# Fitting an antibody Fv to a TusA family sulfurtransferase

A surface that mixes nonpolar side chains with acids and bases poses a chemical problem: a binder has to cover the nonpolar groups without stranding charges away from water or a partner. The largely helical site on this target, a TusA family sulfurtransferase, was such a surface. All structures and rankings here were computed, and none came from a binding measurement.

Target sequence: MIDDTLDCTGLMCPMPIVKLAKKMKEMESGKVLELVADDVGSKEDVPAWCNRTGNELVDQKEEGGKFIYYVKKK

Starting Fv: VH: QVQLQESGPGLVKPSETLSLTCAVSGHSISSRGDWGWIRQPPGRGLEWIGSIDDRRITNTNPSLKSRATISVDTSKNQFSLKLNSVTAADTAVYYCARMSNRGFGIDYWGQGTLVTVSS VL: DIQLTQSPSFLSASVGDRVTIICRASQGISVRLAWYQQKPGKAPKLLIYAAILEESGVPSRFSGSGSGTEFTLTISSLQPEDFATYYCQQNYNGIWTFGQGTKVEIK

Modelled complex:
Amino acid sequence: MIDDTLDCTGLMCPMPIVKLAKKMKEMESGKVLELVADDVGSKEDVPAWCNRTGNELVDQKEEGGKFIYYVKKK
Amino acid sequence: QVQLQESGPGLVKPSETLSLTCAVSGHSISSRGDWGWIRQPPGRGLEWIGSIDDRRITNTNPSLKSRATISVDTSKNQFSLKLNSVTAADTAVYYCARMSNRGFGIDYWGQGTLVTVSS
Amino acid sequence: DIQLTQSPSFLSASVGDRVTIICRASQGISVRLAWYQQKPGKAPKLLIYAAILEESGVPSRFSGSGSGTEFTLTISSLQPEDFATYYCQQNYNGIWTFGQGTKVEIK
């Protein structure tokens, strides 16, 4: 279940992470955010940020030149 | 919890090689992250030496690139610094650290070890 | 090599004061800047990363702002434990540099 979506297409690293971090501050524990990016750097950045902060990357996929991440707030 | 601990000789003679090892606990060095070294001469500011990633790709301060080698031993969960041809200018507290070259900063630091270069 | 210059290098302040430290980069570094606190005899401690994001466990009185070439660390109400030296650091092009430090002392 996806509780919110954050569109970071057109943004280059580290801006998707800055937006992700800000969004996570306002989300409740256990909620899932869909993050959409098109910068290839996000493939390393999003998992690294989740690991560092304790938020869970529950799934990811690539679709139509985009990288989609499902991040669960701890 | 991630902990980093420097070890190595505290006294090194001029022209010899400074050699330090960082033991990492609470986290696998083979996981994502860059591992590296920063130094601080007594009473002075911080200077980055270099880092190594999980693919053994290094990035080194250009001013030290000819003298500094950073390596990793995944079986011991350790990484190391060798600095050749030292002089008194290399006297400093040496920190090992977990780094991020993607804007996330240096979130884990060792406690630091003083290395003195003196006859 | 990207140089970082901190202002001021030395600051005398009282408990409760609002403290502002500026870090200027010699070229644009986007938001790839971090702030550290260092107490004597201790390793630096990360306060702020990506210019504006607070590290976990950092008191809310610490905040970062800026992008490009000018960045600010603010302590909204200085506490006794905040007397320390503060460093900015950038890693924009894979070459890491630090500012010269700002020592915050008791007035």

Binder residues carry the prefix VH or VL and are numbered sequentially along each chain. Residues without a prefix belong to the target.

The site comprised a loop bearing C13 and P14, a helix with nonpolar I17, V18 and A21 beside basic K22 and K25, and a helical stretch running from acidic E44 and D45 to W49 and R52. In the starting model, CDR-H3 lay across I17, the acids and R52, CDR-L1 met P14, and CDR-L2 reached V18, A21, K25 and R52. In each round, a script mutated the best design so far, called the template.

## CDR-H3 and the surroundings of target R52

Round 1 combined VH D54H, VH F104L, VH D107N and VL I52E, and ranked far better than the starting design. In CDR-L2, VL I52 had rested on V18, whereas the glutamate formed a salt bridge with K22. In CDR-H3, VH L104 retained the phenylalanine's packing against I17 and D45 and its backbone hydrogen bond to R52. VH N107 stayed against R52 but gave up the salt bridge, and VH position 54 made no steady contact in either form. Pairing with K22 may have helped, although no mutation was tested alone. All four entered the template.

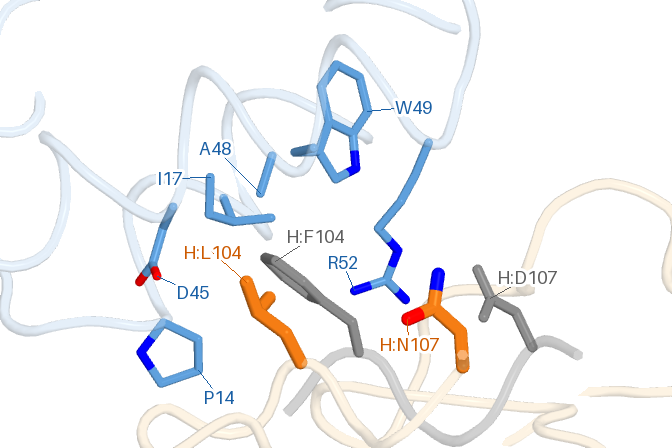
VH F104L and VH D107N are shown near target I17, D45 and R52, with old side chains gray, new ones orange and target residues blue. The close-ups each come from a single predicted structure, whose polar contacts are dashed; some don't hold up in repeat predictions, and the text doesn't count them.

In round 2, VH N101P and VH N107P gave a design that ranked far better. VH P101 grazed E44, where the asparagine had made no lasting contact, and VH P107 remained against R52. Nearby, VH S100 gained a hydrogen bond to R52. Because proline restricts the backbone, the pair plausibly held CDR-H3 in a shape suited to that bond. Both were carried forward.

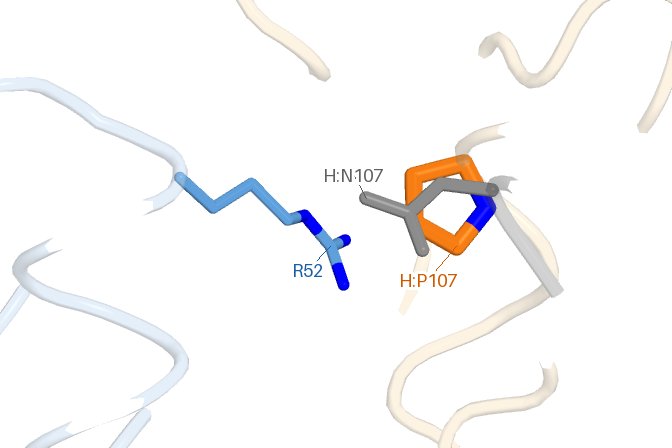
VH N107P is shown beside target R52.

## The central patch around target I17

Round 3 introduced VH R102F, VH L104Y, VH Y108F and VL L53Q, and the variant ranked far worse. It could not be placed reliably on the target. In the template, VH R102 formed salt bridges with E44 and D45, which phenylalanine cannot do, while VL L53 covered I17, V18 and A21, a nonpolar surface less suited to glutamine. Either change could have contributed, and the template was retained.

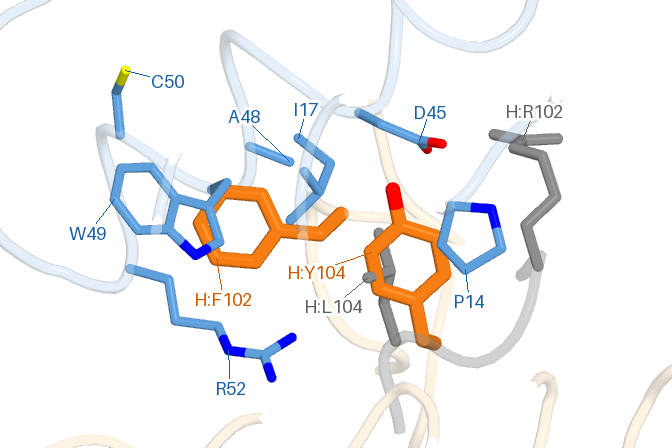
VH R102F and VH L104Y are shown near target P14, I17, D45 and R52, with the variant laid onto the template's pose.

The pairing of VH Y108A with VL L53M in round 4 ranked worse. Alanine removed a glancing contact with R52. Methionine still covered V18 and A21 but met K22 in place of I17, and VH R102 lost its packing against D45. Branched leucine may have fitted this helix better, though the tyrosine's removal could also have mattered.

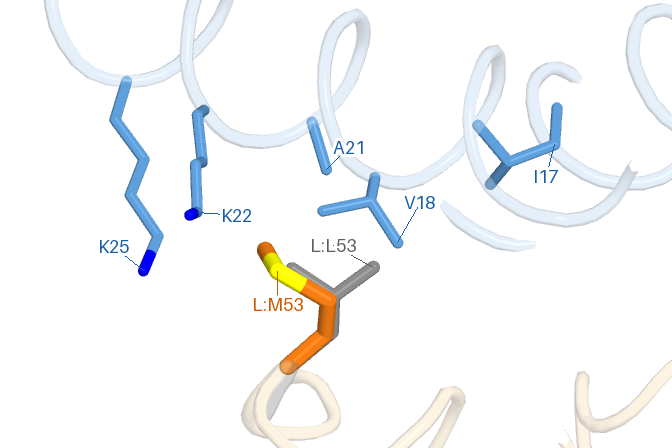
VL L53M is shown with target I17, V18, A21, K22 and K25.

With VH L104A and VL E55A, round 5 ranked far worse and yielded no dependable pose. VH L104 had lain against P14, I17 and D45, and VL E55 had formed a salt bridge with R52. Alanine offers little reach and no charge, so packing and charge pairing probably both suffered.

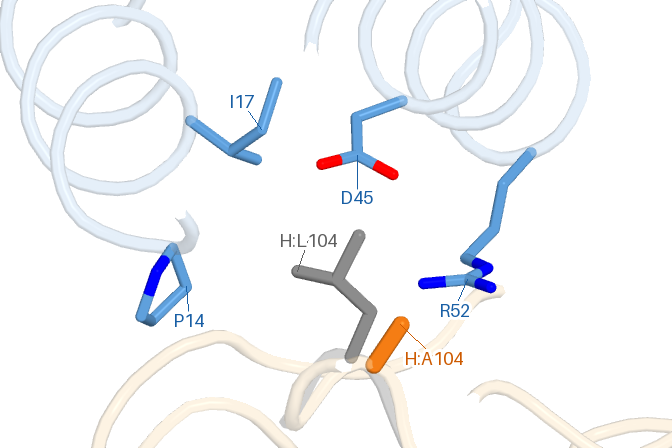
VH L104A is shown among target P14, I17, D45 and R52.

## The VL loops, target P14 and the lysine edge

Round 6 made VH H54Y, VH L104F, VL R32Y and VL E52I, which together ranked far worse. The binding pose was uncertain, leaving the new contacts unknown. VL R32 had contacted P14 and the backbone of C13, while VL E52 had paired with K22, a role isoleucine cannot fill. VH F104 had been accommodated in the starting design, so its bulk was not an obvious explanation.

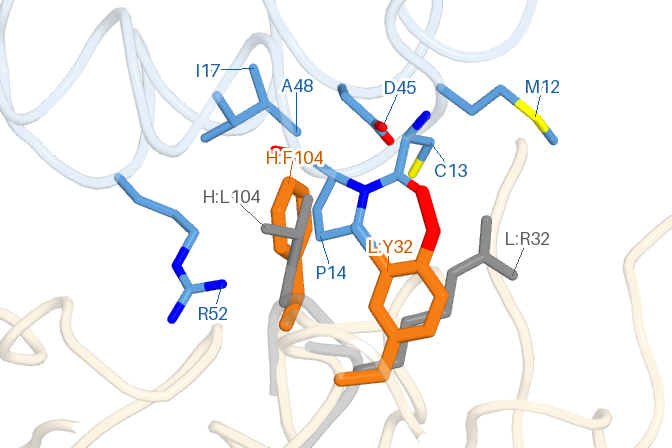
VH L104F and VL R32Y are shown near target C13, P14, I17 and D45.

The round 7 variant, carrying VH P101N, VL A50G, VL L53E and VL S56R, ranked far worse. VL E53 gained salt bridges with K22 and K25 but left I17. Glycine loosened the contact of VL A50 with P14, and VL R56 reached T53 while bringing its positive charge near K74. The hydrogen bond from VH S100 to R52 also vanished. The added salt bridges apparently could not offset these costs.

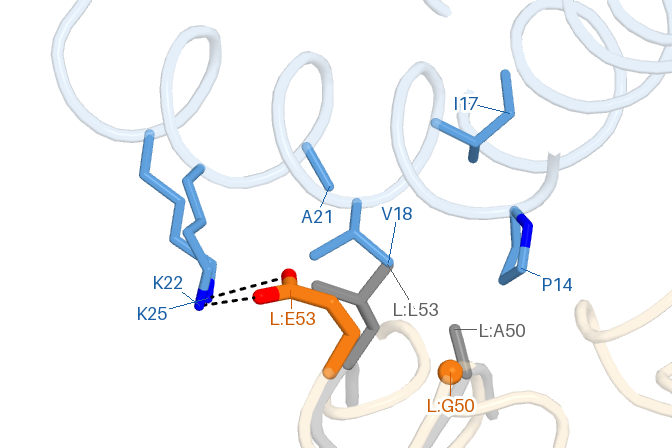
VL L53E and VL A50G are shown with target P14, I17, V18, K22 and K25.

Round 8 tested only VL R32Y and VL E52I, and ranked far worse. Tyrosine preserved the arginine's hydrogen bond to the C13 backbone and its contact with P14, and added packing against C13. Isoleucine merely brushed V18 and K22, and the salt bridge was gone. That loss was the more visible explanation, though tyrosine could not be cleared. The pair was thus damaging even without the VH mutations of round 6.

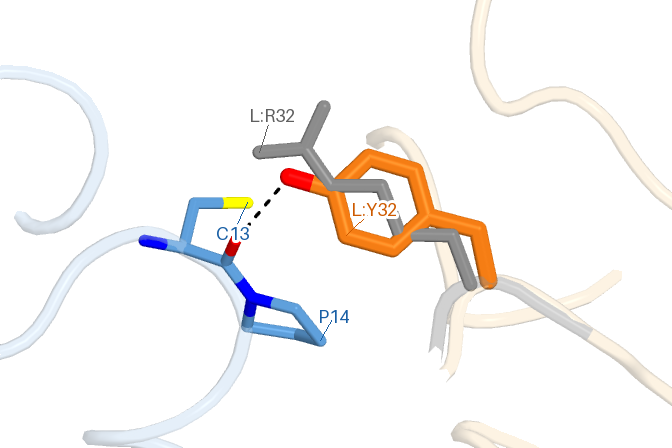
VL R32Y is shown beside target C13 and P14.

## The VH loops facing target E44 and D45

VH D34E and VH L104P, made in round 9, ranked far worse, with no trustworthy placement on the target. VH D34 in CDR-H1 had sat near the like charge of E44, and glutamate kept that charge. Proline shortens the nonpolar reach of VH L104 and constrains a backbone that had bonded to R52, so it may have disrupted both roles.

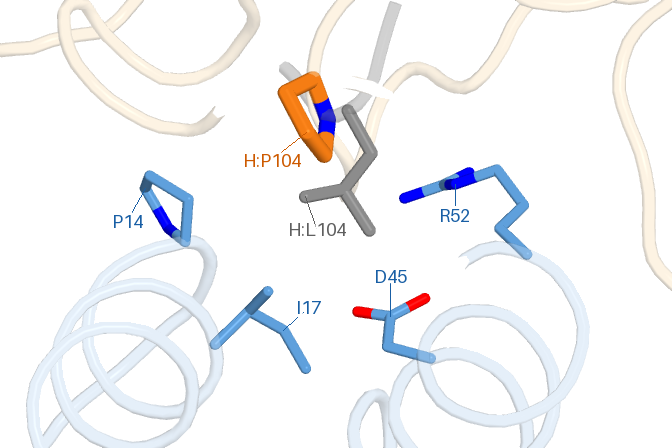
VH L104P is shown with target P14, I17, D45 and R52.

Round 10 brought in VH R102Q and VH L104D, and the result ranked far worse. No reliable pose emerged. Glutamine removed the positive charge that had faced E44 and D45, while aspartate put a negative one where leucine had touched I17 and D45. The loop was probably now mismatched with this acidic region.

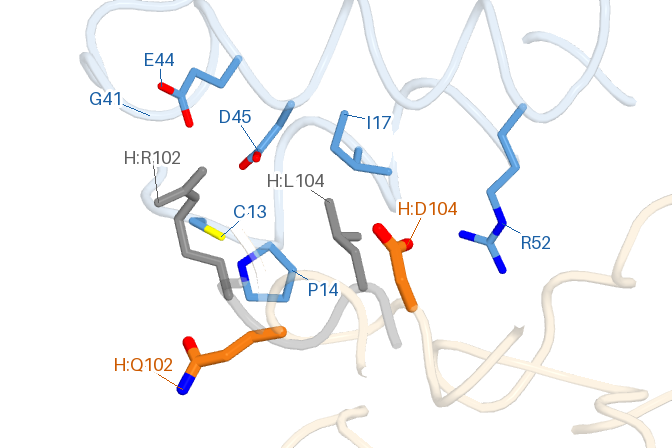
VH R102Q and VH L104D are shown near target I17, G41, E44 and D45.

When VH P101D was joined by VH Y108F in round 11, the design ranked far worse. Their faint contacts, with E44 and R52 respectively, disappeared, as did the VH S100 hydrogen bond. Round 7 had also lost this bond when VH P101 was replaced, consistent with the proline shaping the loop. The template remained the round 2 design.

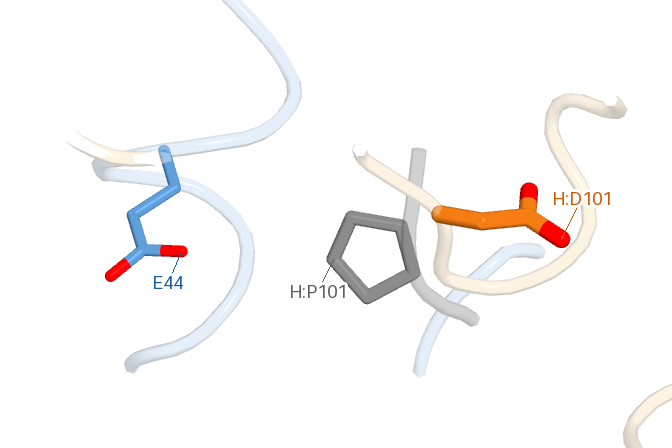
VH P101D is shown beside target E44.

## The rim at CDR-H1 and CDR-L1

Round 12 combined VH R32G, VL S30N, VL R32K and VL N91D, and ranked better. VH G32 gave up a light touch on E44. VL K32 stayed against P14 without the arginine's hydrogen bond to C13, and VL positions 30 and 91 had no steady target contact before or after. Elsewhere, the framework residue VL Y49 gained packing against R52. These contacts did not clearly explain the improvement. All four mutations passed into the template.

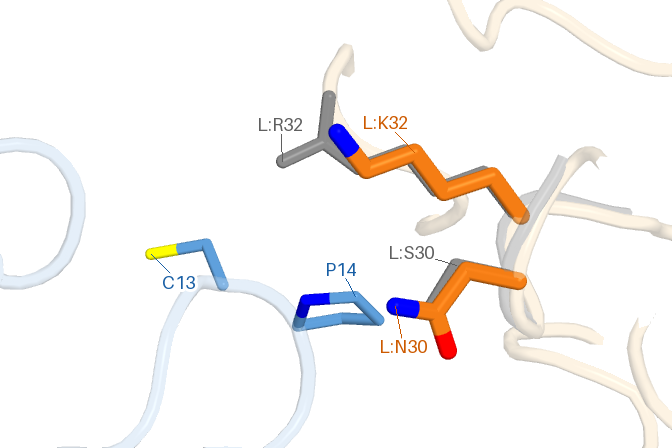
VL R32K and VL S30N are shown with target C13 and P14.

In round 13, VH G33N with VH L104W ranked far worse. The CDR-H1 mutation removed only a marginal contact with E44. Tryptophan kept I17 and D45, spread onto A48, W49 and R52, and hydrogen-bonded to D45. However, it left P14, and both its backbone and VH S100 lost their hydrogen bonds to R52. The large ring seemed to win its contacts by unsettling the loop.

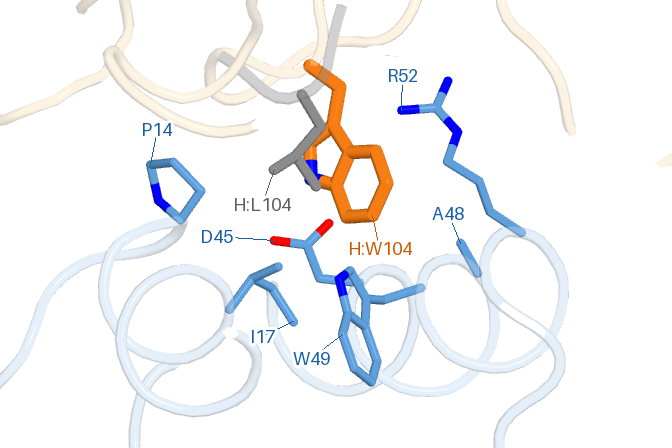
VH L104W is shown among target P14, I17, D45, A48, W49 and R52.

## The surface shared by CDR-H3 and VL

The mutations of round 14 were VH D34Y, VH R102I, VH P107L and VL E55Q, and the variant ranked far worse. VH I102 only skimmed P14, abandoning the salt bridges with E44 and D45, and VL Q55 lost the salt bridge with R52. VH L107 still lay against R52. Tyrosine removed the like charge near E44, but any benefit was probably outweighed by the lost charge pairs.

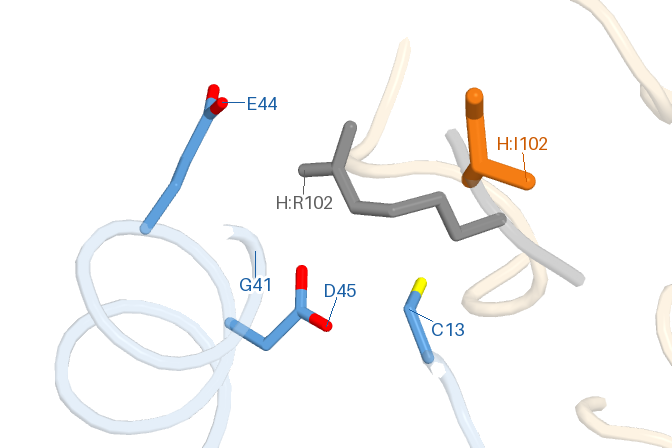
VH R102I is shown with target C13, G41, E44 and D45.

Round 15, comprising VH L104F, VL Y49G, VL E55L and VL S56T, ranked far worse. Glycine erased the tyrosine's hydrogen bond to W49 and its packing against W49 and R52, while VL L55 lost the salt bridge. VH F104 kept the leucine's packing but not its backbone bond, and VL T56 remained peripheral. VH S100 and VH P107 also let go of R52, suggesting that the network around this arginine had come apart.

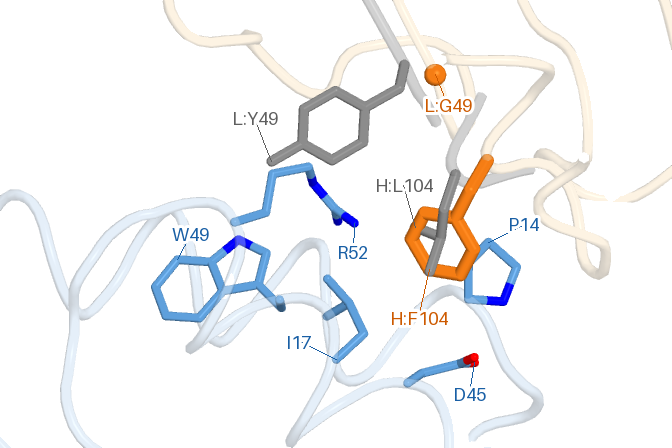
VH L104F and VL Y49G are shown near target I17, D45, W49 and R52.

A design bearing VH R102Q and VL L53F ranked far worse in round 16. Glutamine retained only the contact with C13, leaving the acids unpaired. Phenylalanine traded I17 for K22, as methionine and glutamate had at that position, and VH L104 lost its packing against P14 and D45. Both the missing charge and the altered fit may have contributed.

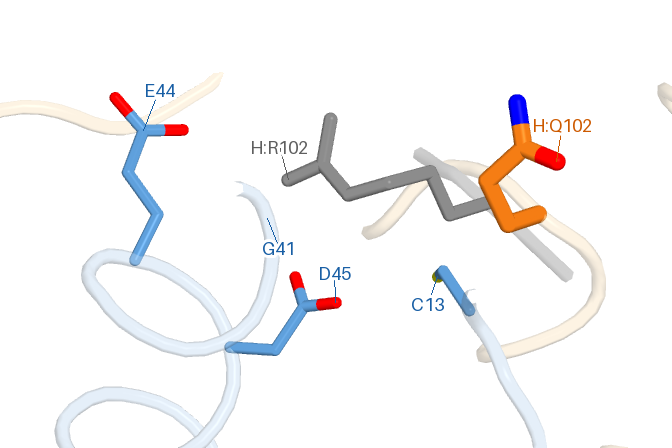
VH R102Q is shown beside target C13, G41, E44 and D45.

Round 17 paired VH P107Y with VL K32F and ranked far worse. Tyrosine still met R52, and phenylalanine added C13 to the lysine's contact with P14. Yet VH S100 lost its hydrogen bond to R52, and VH R102 lost both its contact with C13 and its salt bridge with E44. Removing the proline may have reshaped CDR-H3, or the new VL ring may have crowded VH R102.

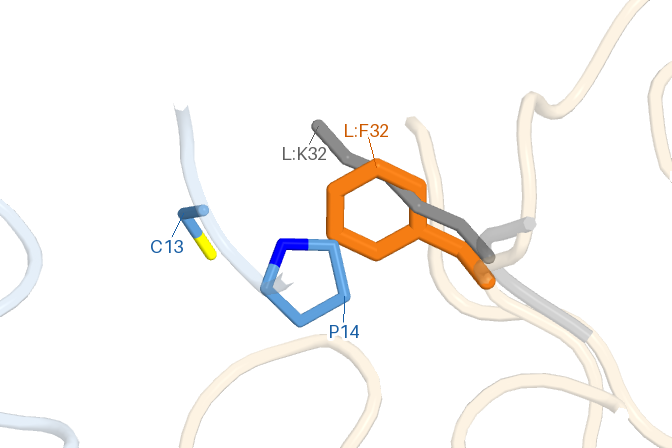
VL K32F is shown with target C13 and P14.

## The interface as a whole

The best design was the round 12 template, which accumulated the mutations of rounds 1, 2 and 12. It ranked far better than the start, and its interface was predicted with confidence.

Final Fv: VH: QVQLQESGPGLVKPSETLSLTCAVSGHSISSGGDWGWIRQPPGRGLEWIGSIDHRRITNTNPSLKSRATISVDTSKNQFSLKLNSVTAADTAVYYCARMSPRGLGIPYWGQGTLVTVSS VL: DIQLTQSPSFLSASVGDRVTIICRASQGINVKLAWYQQKPGKAPKLLIYAAELEESGVPSRFSGSGSGTEFTLTISSLQPEDFATYYCQQDYNGIWTFGQGTKVEIK

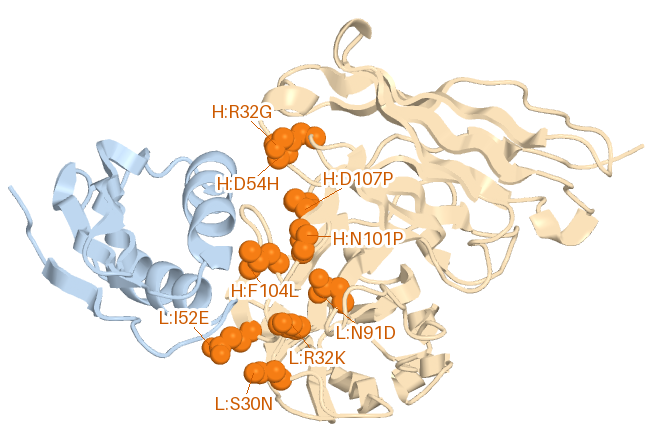
The final complex is shown with the target pale blue, the binder pale orange and side chains that differ from the start as orange spheres.

Because mutations always came in groups, the preferences of individual positions remain inferences. In CDR-H3, the predictions favored a long cation, VH R102, against E44 and D45, and a medium aliphatic side chain, VH L104, over P14 and I17. They also favored VH P101 and VH P107, which accompanied the hydrogen bond from VH S100 to R52.

On the VL side, they favored aromatic VL Y49 against W49 and R52, branched VL L53 over I17, V18 and A21, and a basic residue at VL position 32 beside P14. The acids VL E52, VL E54 and VL E55 matched K22, K25 and R52, although VL E54 was never varied.

The predictions argued against removing the tested charge pairs, replacing the prolines, or making VH L104 tiny, charged, rigid or aromatic. Extra contacts from a larger or charged side chain brought no net gain in designs that also lost the packing on I17 or the hydrogen bonds to R52.